Designing a nanobody against a DUF2187 domain-containing protein

The surface covered by this nanobody lay on a DUF2187 domain-containing protein from Tetragenococcus halophilus. It comprised beta strands, neighboring loops and a little helix, and mixed charged, polar and hydrophobic side chains.

Target sequence: MIQEKIHVGGLNFDKPKPTVSKKKGIKLGDICRAKSEMFSGWLRCEVVKLYQNAAMVKIIACRNPQDDVVQHELDDVAIVRIRDLTVLKEVS

Starting nanobody: QVKLQQSGGGLVQPGGSLRLSCAASESLSKFYAVGWYRQAPGNQRELVATILLGGTLDYADSVKGRFTISRDNAKNTVYLQMNNLEPGDTAVYYCNLGKLKGYGHTIDYWGQGTQVTVSS

Predicted complex (target, then binder):
């Protein structure tokens, strides 16, 4: 009955390949510390999209409280360079 | 609803140049990413070039030094200048604008696509 509705709105044009950055092994879902010129302090964040040399991250916390305004203006999302990300690893 | 109108493209010999355009119905300042992807037959769509929030430029390694992305905010238009074209650049090129939807969600808008063919 319902046959082709999954091609509307939910298209996989941007289906992110599971991409690991060669330089740092960064992958989707990683929790990272980040620097960005849009913020005065570093960010604790989660990687949600990967580009060639950049990532979109979801901001979990800003070290500098003044950056909370910028975080809110960006709906908790920032674009950062992969070279400015450091994966925060939990002890196994 | 954001509308994207692509122009440019066509057939060109190796070593040639083309300029692609993508005009948006809204200010480009509303998007965290404005850029170009391409898809050759039998391949997945791949990033070519994007301008990210804050002005960061991100290029696929295969096009660095040959392609230049730029934007004209007054015209709400993003451009891709493609120089020294190679047969491997043959693909349908799509402009893509990424917008934040709130609550950590995103939405992408795609142009209609334009064919670029590099053939001797």
């Amino acid at each position: 009955m319902i046959q082709e509705k999954i091609h509307v709105g939910g298209l996989n044009f941007d289906k992110p390949k599971p991409t690991v950055s060669k330089k740092k092994g960064i992958k989707l879902g990683d929790i990272c510390r980040a620097k960005s010129e849009m913020f005065s302090g570093w960010l604790r964040c989660e990687v949600v999209k990967l580009y060639q040399n950049a990532a979109m991250v979801k901001i979990i916390a800003c070290r500098n409280p003044q950056d909370d305004v910028v975080q809110h203006e960006l709906d908790d999302v920032a674009i950062v360079r992969i070279r400015d990300l450091t994966v925060l690893k939990e002890v196994s | 609803q954001v509308k994207l109108q692509q122009s440019g493209g066509g057939l060109v010999q190796p070593g040639g140049s083309l300029r692609l355009s993508c005009a948006a119905s809204e200010s480009l300042s509303k998007f965290y990413a404005v850029g170009w992807y391409r898809q050759a037959p039998g391949n997945q769509r791949e990033l070519v070039a994007t301008i990210l929030l804050g002005g960061t430029l991100d290029y696929a390694d295969s096009v660095k030094g040959r392609f230049t992305i730029s934007r004209d905010n007054a015209k709400n238009t993003v451009y891709l200048q493609m120089n020294n074209l190679e047969p491997g650049d043959t693909a349908v090129y799509y402009c893509n604008l990424g917008k934040l939807k709130g609550y950590g969600h995103t939405i992408d808008y795609w142009g209609q696509g334009t064919q670029v063919t590099v053939s001797s």

Every structure and binding effect described here was predicted by computation, and none was measured. Residues are numbered sequentially along each chain, without an antibody numbering scheme. All mutations were in the nanobody's binding loops (CDR1 to CDR3), and each design was built on and compared with the template, the best design up to that point.

The first design changed aspartate 58 to isoleucine and tyrosine 59 to histidine in CDR2. The starting nanobody had no reliable placement on the target, so neither residue had known contacts. Predicted binding was weaker than the template's, and the placement remained uncertain.

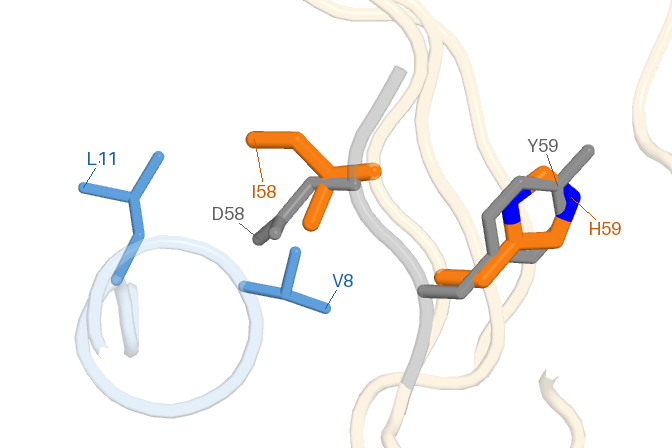
Aspartate 58 to isoleucine and tyrosine 59 to histidine, with the old binder overlaid on the new pose, showing old side chains in gray, new ones in orange and target Val8 and Leu11 in blue. Throughout, dashed lines are the polar contacts of just the one model drawn; the text counts only contacts that most of the models share.

In CDR3, glycine 102 to alanine was paired with aspartate 108 to asparagine. This design performed worse in the prediction, again without a dependable pose to explain why.

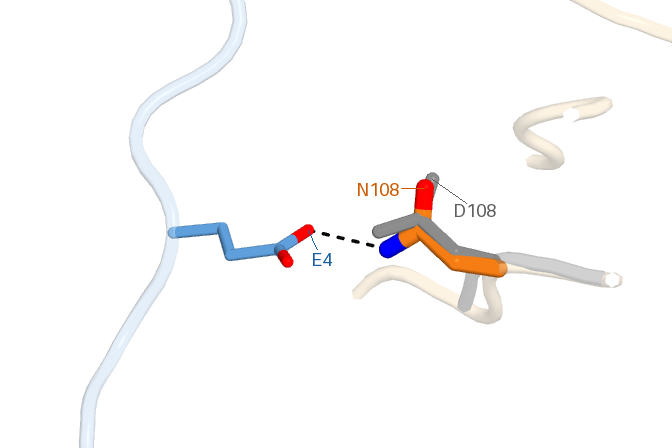
Aspartate 108 to asparagine near target Glu4, with the old binder overlaid on the new pose.

Tyrosine 32 to aspartate in CDR1 came with aspartate 108 to glycine. Together they weakened predicted binding, and no contacts could be assigned.

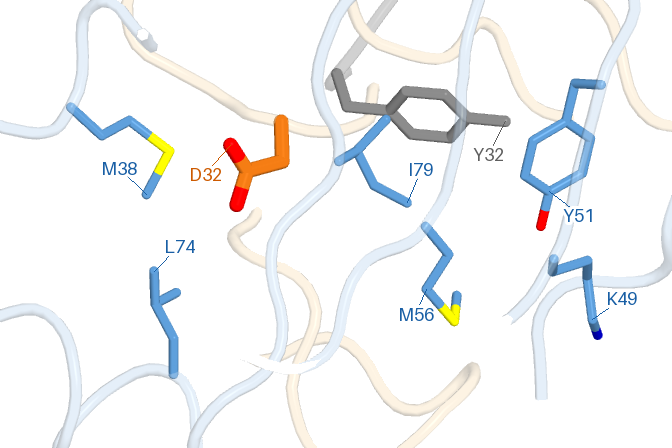
Tyrosine 32 to aspartate, with target residues including Tyr51, Met56 and Ile79.

Leucine 52 to isoleucine and leucine 53 to phenylalanine reshaped two hydrophobic CDR2 side chains. The modelled interaction lost strength, and the pose stayed unresolved.

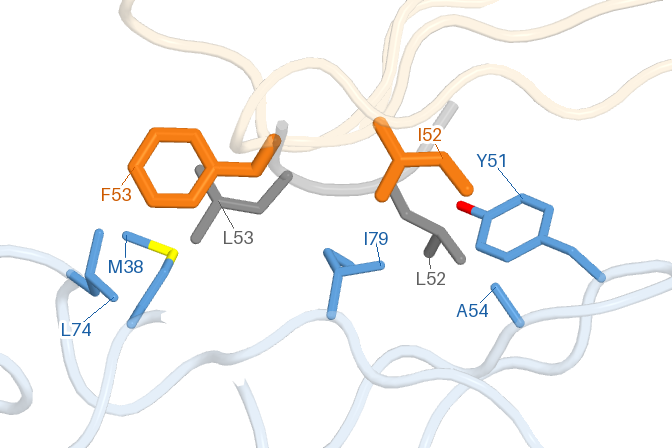
Leucine 52 to isoleucine and leucine 53 to phenylalanine, with target residues including Met38, Tyr51 and Ile79.

Glycine 102 to phenylalanine put a ring at a flexible CDR3 position. Computed binding was weaker than the template's, with no trustworthy structure to suggest a cause.

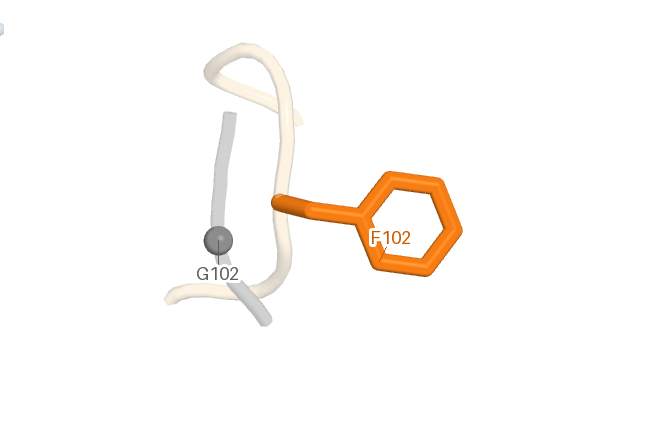
Glycine 102 to phenylalanine, with the old binder overlaid on the new pose and no target residue near enough to draw.

Glycine 98 to glutamate and tyrosine 103 to histidine altered two more CDR3 residues with no known partners. This design performed better in the prediction and became the template. The nanobody now had a credible pose, in which Glu98 formed salt bridges with target Lys15 and Lys49, and both hydrogen bonded to and rested against Tyr51. His103 only grazed target Lys58. An acid between two lysines was a plausible anchor, although the mutations were not tested separately.

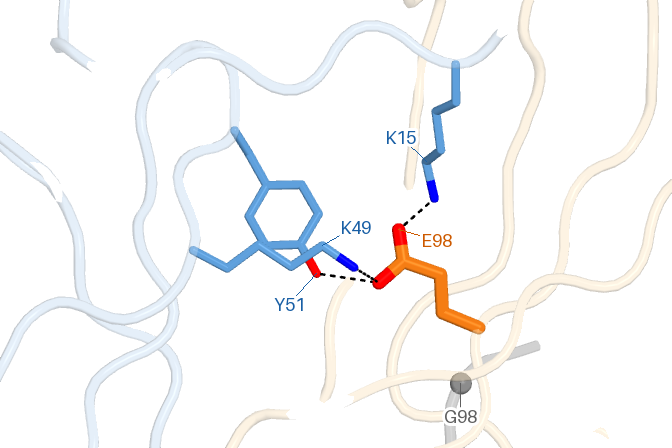
Glycine 98 to glutamate, with target Lys15, Lys49 and Tyr51.

Threonine 56 to isoleucine replaced a CDR2 residue that just brushed target Ile79. The mutation improved predicted binding and was kept. Ile56 packed against target Ile79, Val80 and Arg81, so a nonpolar side chain probably suited this patch better than one bearing a hydroxyl.

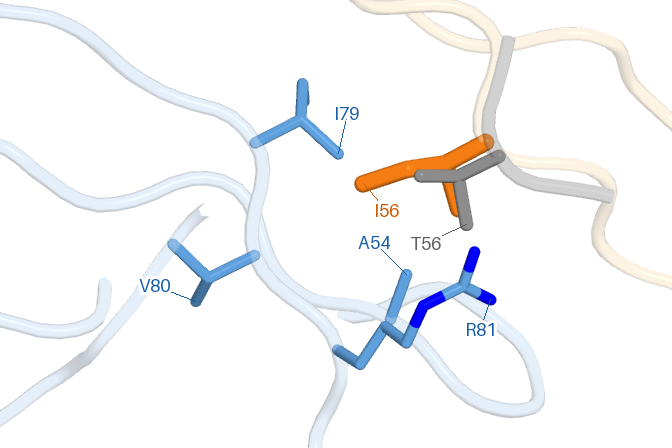
Threonine 56 to isoleucine, with target Ala54, Ile79, Val80 and Arg81.

Leucine 52 to arginine was combined with glutamate 98 to aspartate. Leu52 had lain against target Tyr51 and Ile79, while Glu98 bridged the lysines. The modelled interaction lost much of its strength, and the pose became unreliable. A charge in a hydrophobic contact or an acid with shorter reach could each have been responsible.

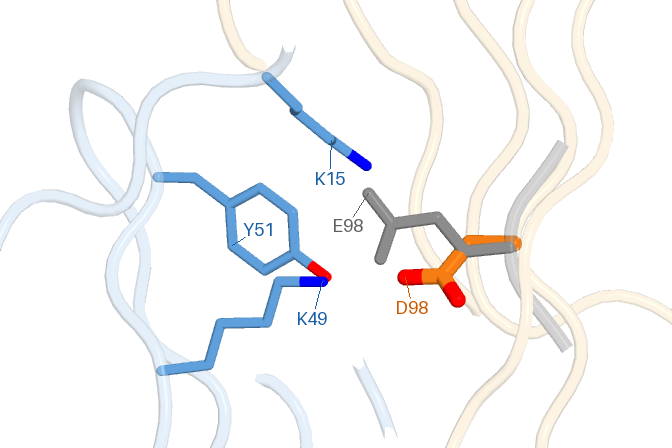
Glutamate 98 to aspartate, overlaid on the earlier pose, with target Lys15, Lys49 and Tyr51.

Next came tyrosine 32 to isoleucine and tyrosine 59 to leucine. Tyr32 had packed on target Met56, Val77 and Ile79, and the backbone of Tyr59 had hydrogen bonded to Asn53. Predicted binding was stronger than the template's, and both mutations were carried forward. Ile32 touched only Met56, and the backbone bond of Leu59 went to Gln52. These contacts did not explain the gain.

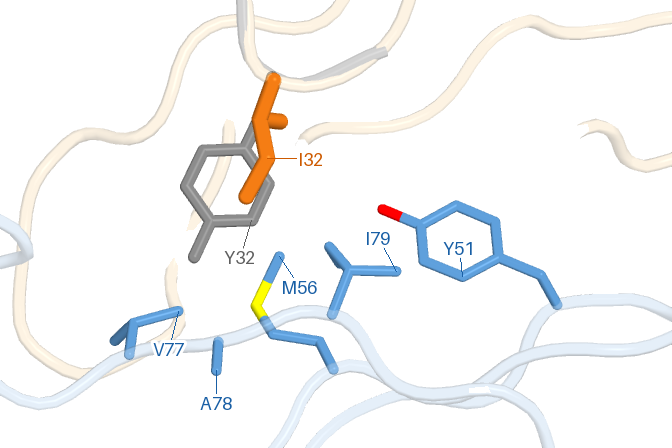
Tyrosine 32 to isoleucine, with target residues including Met56, Val77 and Ile79.

Asparagine 96 to glutamine and leucine 100 to phenylalanine enlarged two CDR3 residues, the first hydrogen bonded to target Lys15 and the second nestled against Met56 and Val77. The design performed worse in the prediction. Phe100 kept its partners, but Gln96 scarcely reached Lys15, and the pose shifted, parting nanobody Leu52 from target Ile79. Either larger side chain may have displaced the binder.

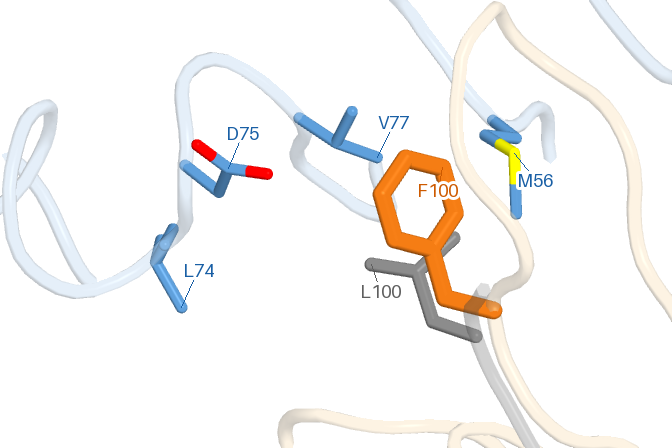
Leucine 100 to phenylalanine, with target Met56, Leu74, Asp75 and Val77.

Asparagine 96 to aspartate placed a charge at that same hydrogen bond to Lys15. It greatly weakened predicted binding. Asp96 did form a salt bridge with the lysine, but the pose moved. Nanobody Glu98 and Asp108 already engaged Lys15, so another acid may have crowded like charges together.

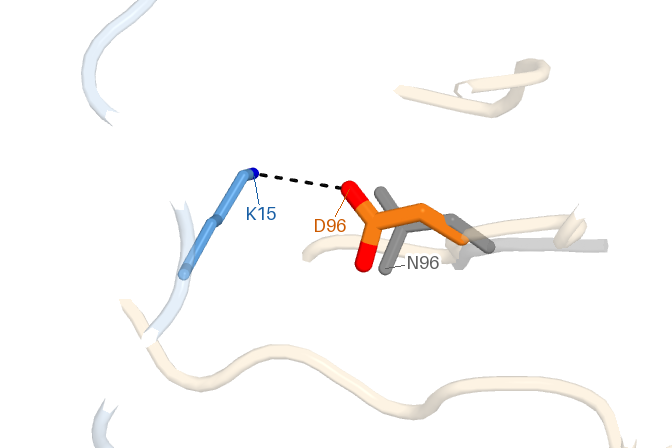
Asparagine 96 to aspartate, with target Lys15.

Isoleucine 56 to valine trimmed the side chain lying on target Ile79, Val80 and Arg81. The modelled interaction kept about the same strength, and the template stood. Val56 retained only Ile79, and nanobody Thr106 lost a hydrogen bond to target Lys49. Since valine resembles the original threonine in shape, nonpolar character seemed to matter more here than reach.

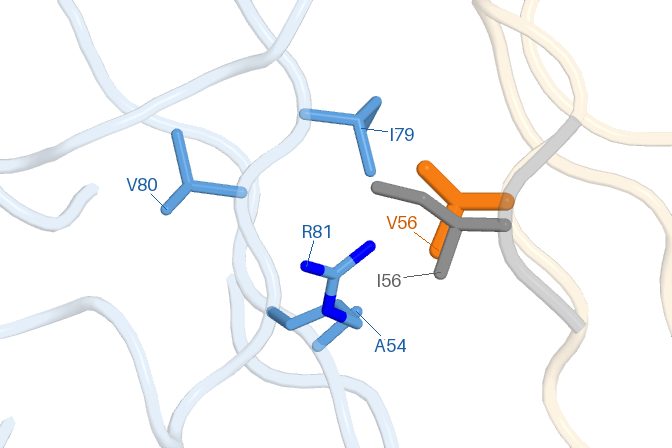
Isoleucine 56 to valine, with target Ala54, Ile79, Val80 and Arg81.

Threonine 106 to glutamate and aspartate 108 to serine moved an acid along CDR3. Thr106 had hydrogen bonded to target Lys49, and Asp108 had formed a salt bridge with Lys15. Computed binding was weaker than the template's. Glu106 paired with Lys49, but Ser108 made little contact with Lys15, and nanobody Glu98 stopped packing on target Tyr51. The new salt bridge apparently did not repay these losses.

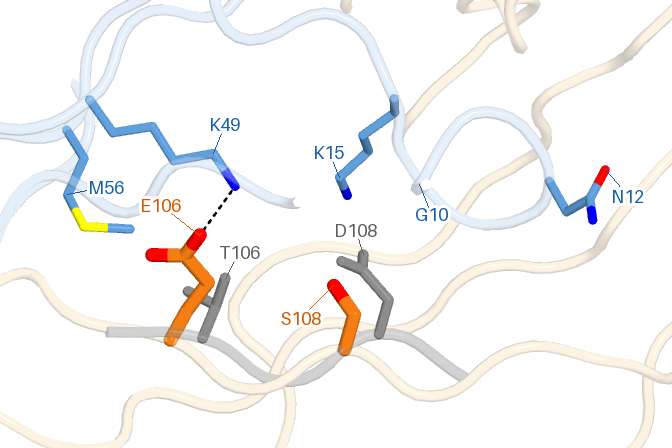
Threonine 106 to glutamate and aspartate 108 to serine, with target residues including Lys15 and Lys49.

Glutamate 98 to glycine and threonine 106 to phenylalanine replaced both partners of target Lys49. The design performed far worse in the prediction. Gly98 held no lasting contact, Phe106 lay on target Met56, and in the shifted pose nanobody Asn96 lost its bond to Lys15. This fitted an anchoring role for Glu98, though the phenylalanine may have contributed.

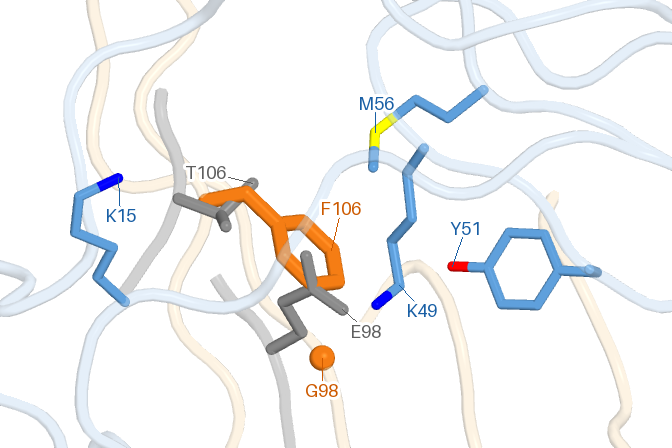
Glutamate 98 to glycine and threonine 106 to phenylalanine, with target Lys15, Lys49, Tyr51 and Met56.

Leucine 53 to threonine accompanied aspartate 58 to isoleucine. Leu53 had touched target Ile79, while Asp58 hydrogen bonded to the backbone of Gln52 and Asn53 and to the Asn53 side chain. The pair sharply weakened predicted binding and left no reliable pose. An isoleucine side chain cannot make such bonds, which offered a likely but unisolated cause.

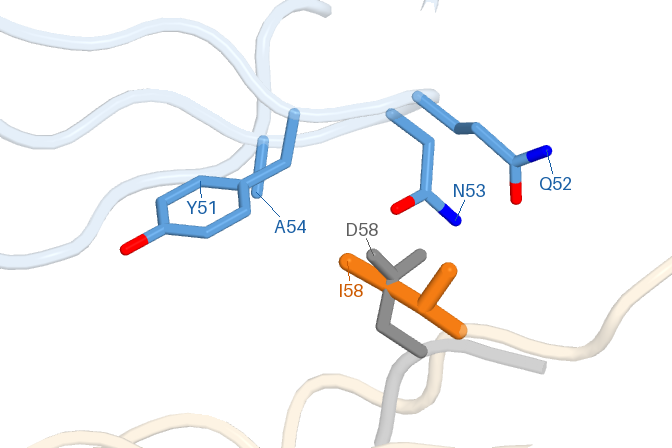
Aspartate 58 to isoleucine, with target Tyr51, Gln52, Asn53 and Ala54.

Leucine 52 to arginine was then made alone, at the contact with target Tyr51 and Ile79. The modelled interaction lost a great deal of strength. Arg52 touched the same residues, but nanobody Leu47 and Asp58 stopped packing on target Gln52 and Asn53, respectively. A long, charged side chain probably fitted this hydrophobic site poorly, and might alone have accounted for the earlier result with Asp98.

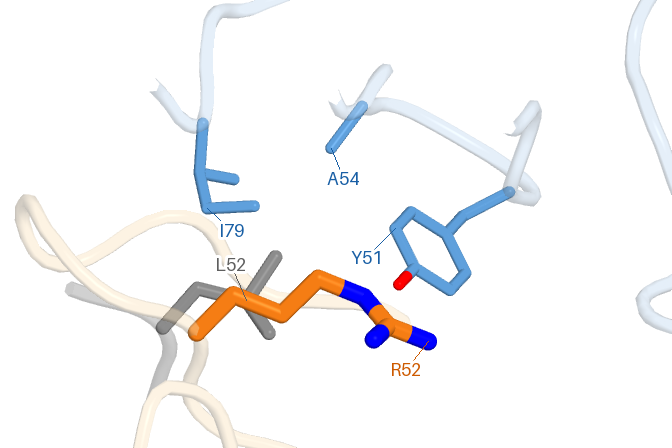
Leucine 52 to arginine, with target Tyr51, Ala54 and Ile79.

Leucine 52 to valine shortened the same side chain, alongside leucine 59 to histidine at the backbone bond to target Gln52. Predicted binding was far weaker than the template's. His59 kept that bond, but the pose shifted and Val52 held Tyr51 without Ile79. The loss could not be assigned to either mutation.

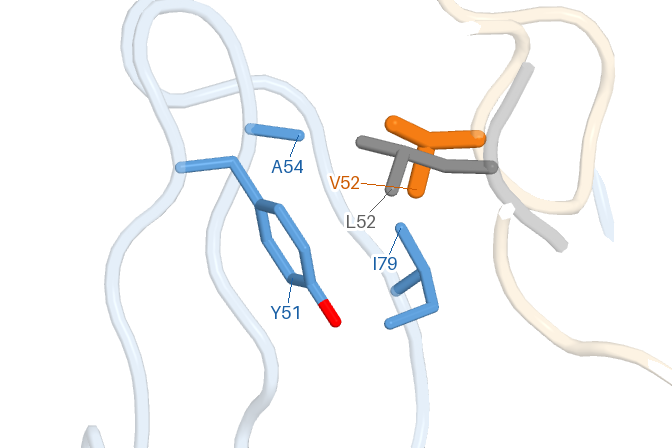
Leucine 52 to valine, with target Tyr51, Ala54 and Ile79.

Leucine 52 to valine was also paired with leucine 53 to glycine, reducing two residues that packed on target Ile79. This design performed on par with the template in the prediction and was not adopted. Val52 now reached Tyr51, Ala54 and Ile79, while Gly53 only skimmed Ile79. Valine was thus tolerable in this setting, perhaps because glycine let the loop settle differently. The preceding loss may have depended on His59 or on keeping Leu53.

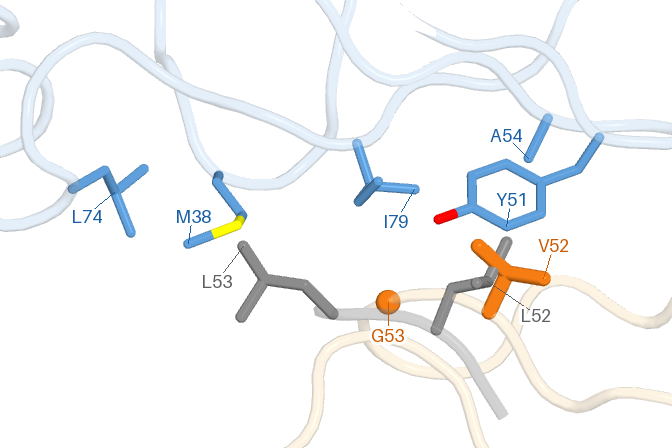
Leucine 52 to valine and leucine 53 to glycine, with target residues including Tyr51, Ala54 and Ile79.

Alanine 33 to glycine in CDR1 and lysine 101 to leucine in CDR3 changed residues with no persistent target contact. The pair improved predicted binding and was kept. Neither new residue touched the target steadily, so contacts gave no explanation. Altered loop flexibility or the removal of a positive charge near a lysine-bearing surface were possibilities.

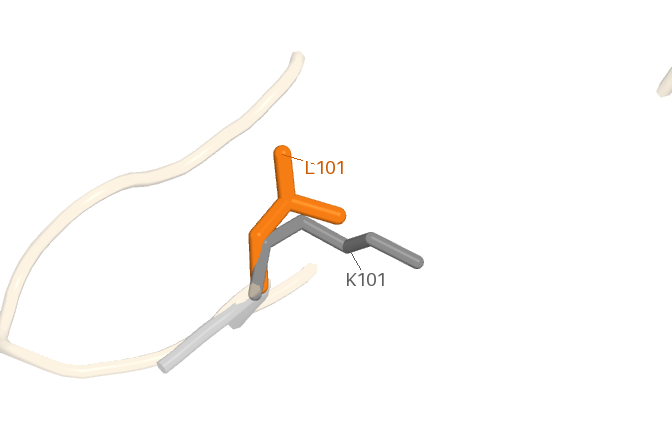
Lysine 101 to leucine, with no target residue near enough to draw.

That design was the best overall, with a confidently modelled interface and far better predicted binding than the start. It carried Ile32, Gly33, Ile56, Leu59, Glu98, Leu101 and His103.

Final nanobody: QVKLQQSGGGLVQPGGSLRLSCAASESLSKFIGVGWYRQAPGNQRELVATILLGGILDLADSVKGRFTISRDNAKNTVYLQMNNLEPGDTAVYYCNLEKLLGHGHTIDYWGQGTQVTVSS

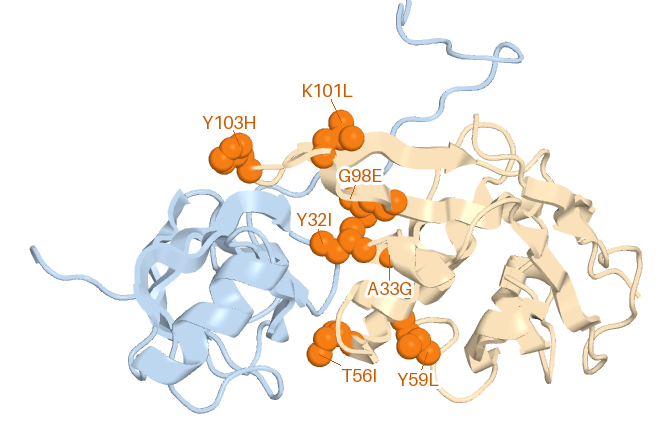
The final complex, with the target in pale blue, the nanobody in pale orange and side chains differing from the start as orange spheres.

The predictions favored a binder that met target Lys15, Lys49 and Tyr51 with glutamate at 98, supported by an acid at 108 and neutral hydrogen bonding partners, Asn96 and Thr106. On the hydrophobic patch around target Ile79, Met56 and Val77, they favored aliphatic side chains at 32, 52, 56 and 100, with valine or isoleucine serving at 56. Asp58 supplied hydrogen bonds to the target's Gln52 and Asn53 loop, while framework Tyr37, Arg45, Leu47 and Trp110, never mutated, extended the packing. The clearest things to avoid were arginine at 52 and aspartate at 96. Designs that replaced Asp58, Glu98 or Asp108 also fared worse in the predictions, though each carried a second mutation.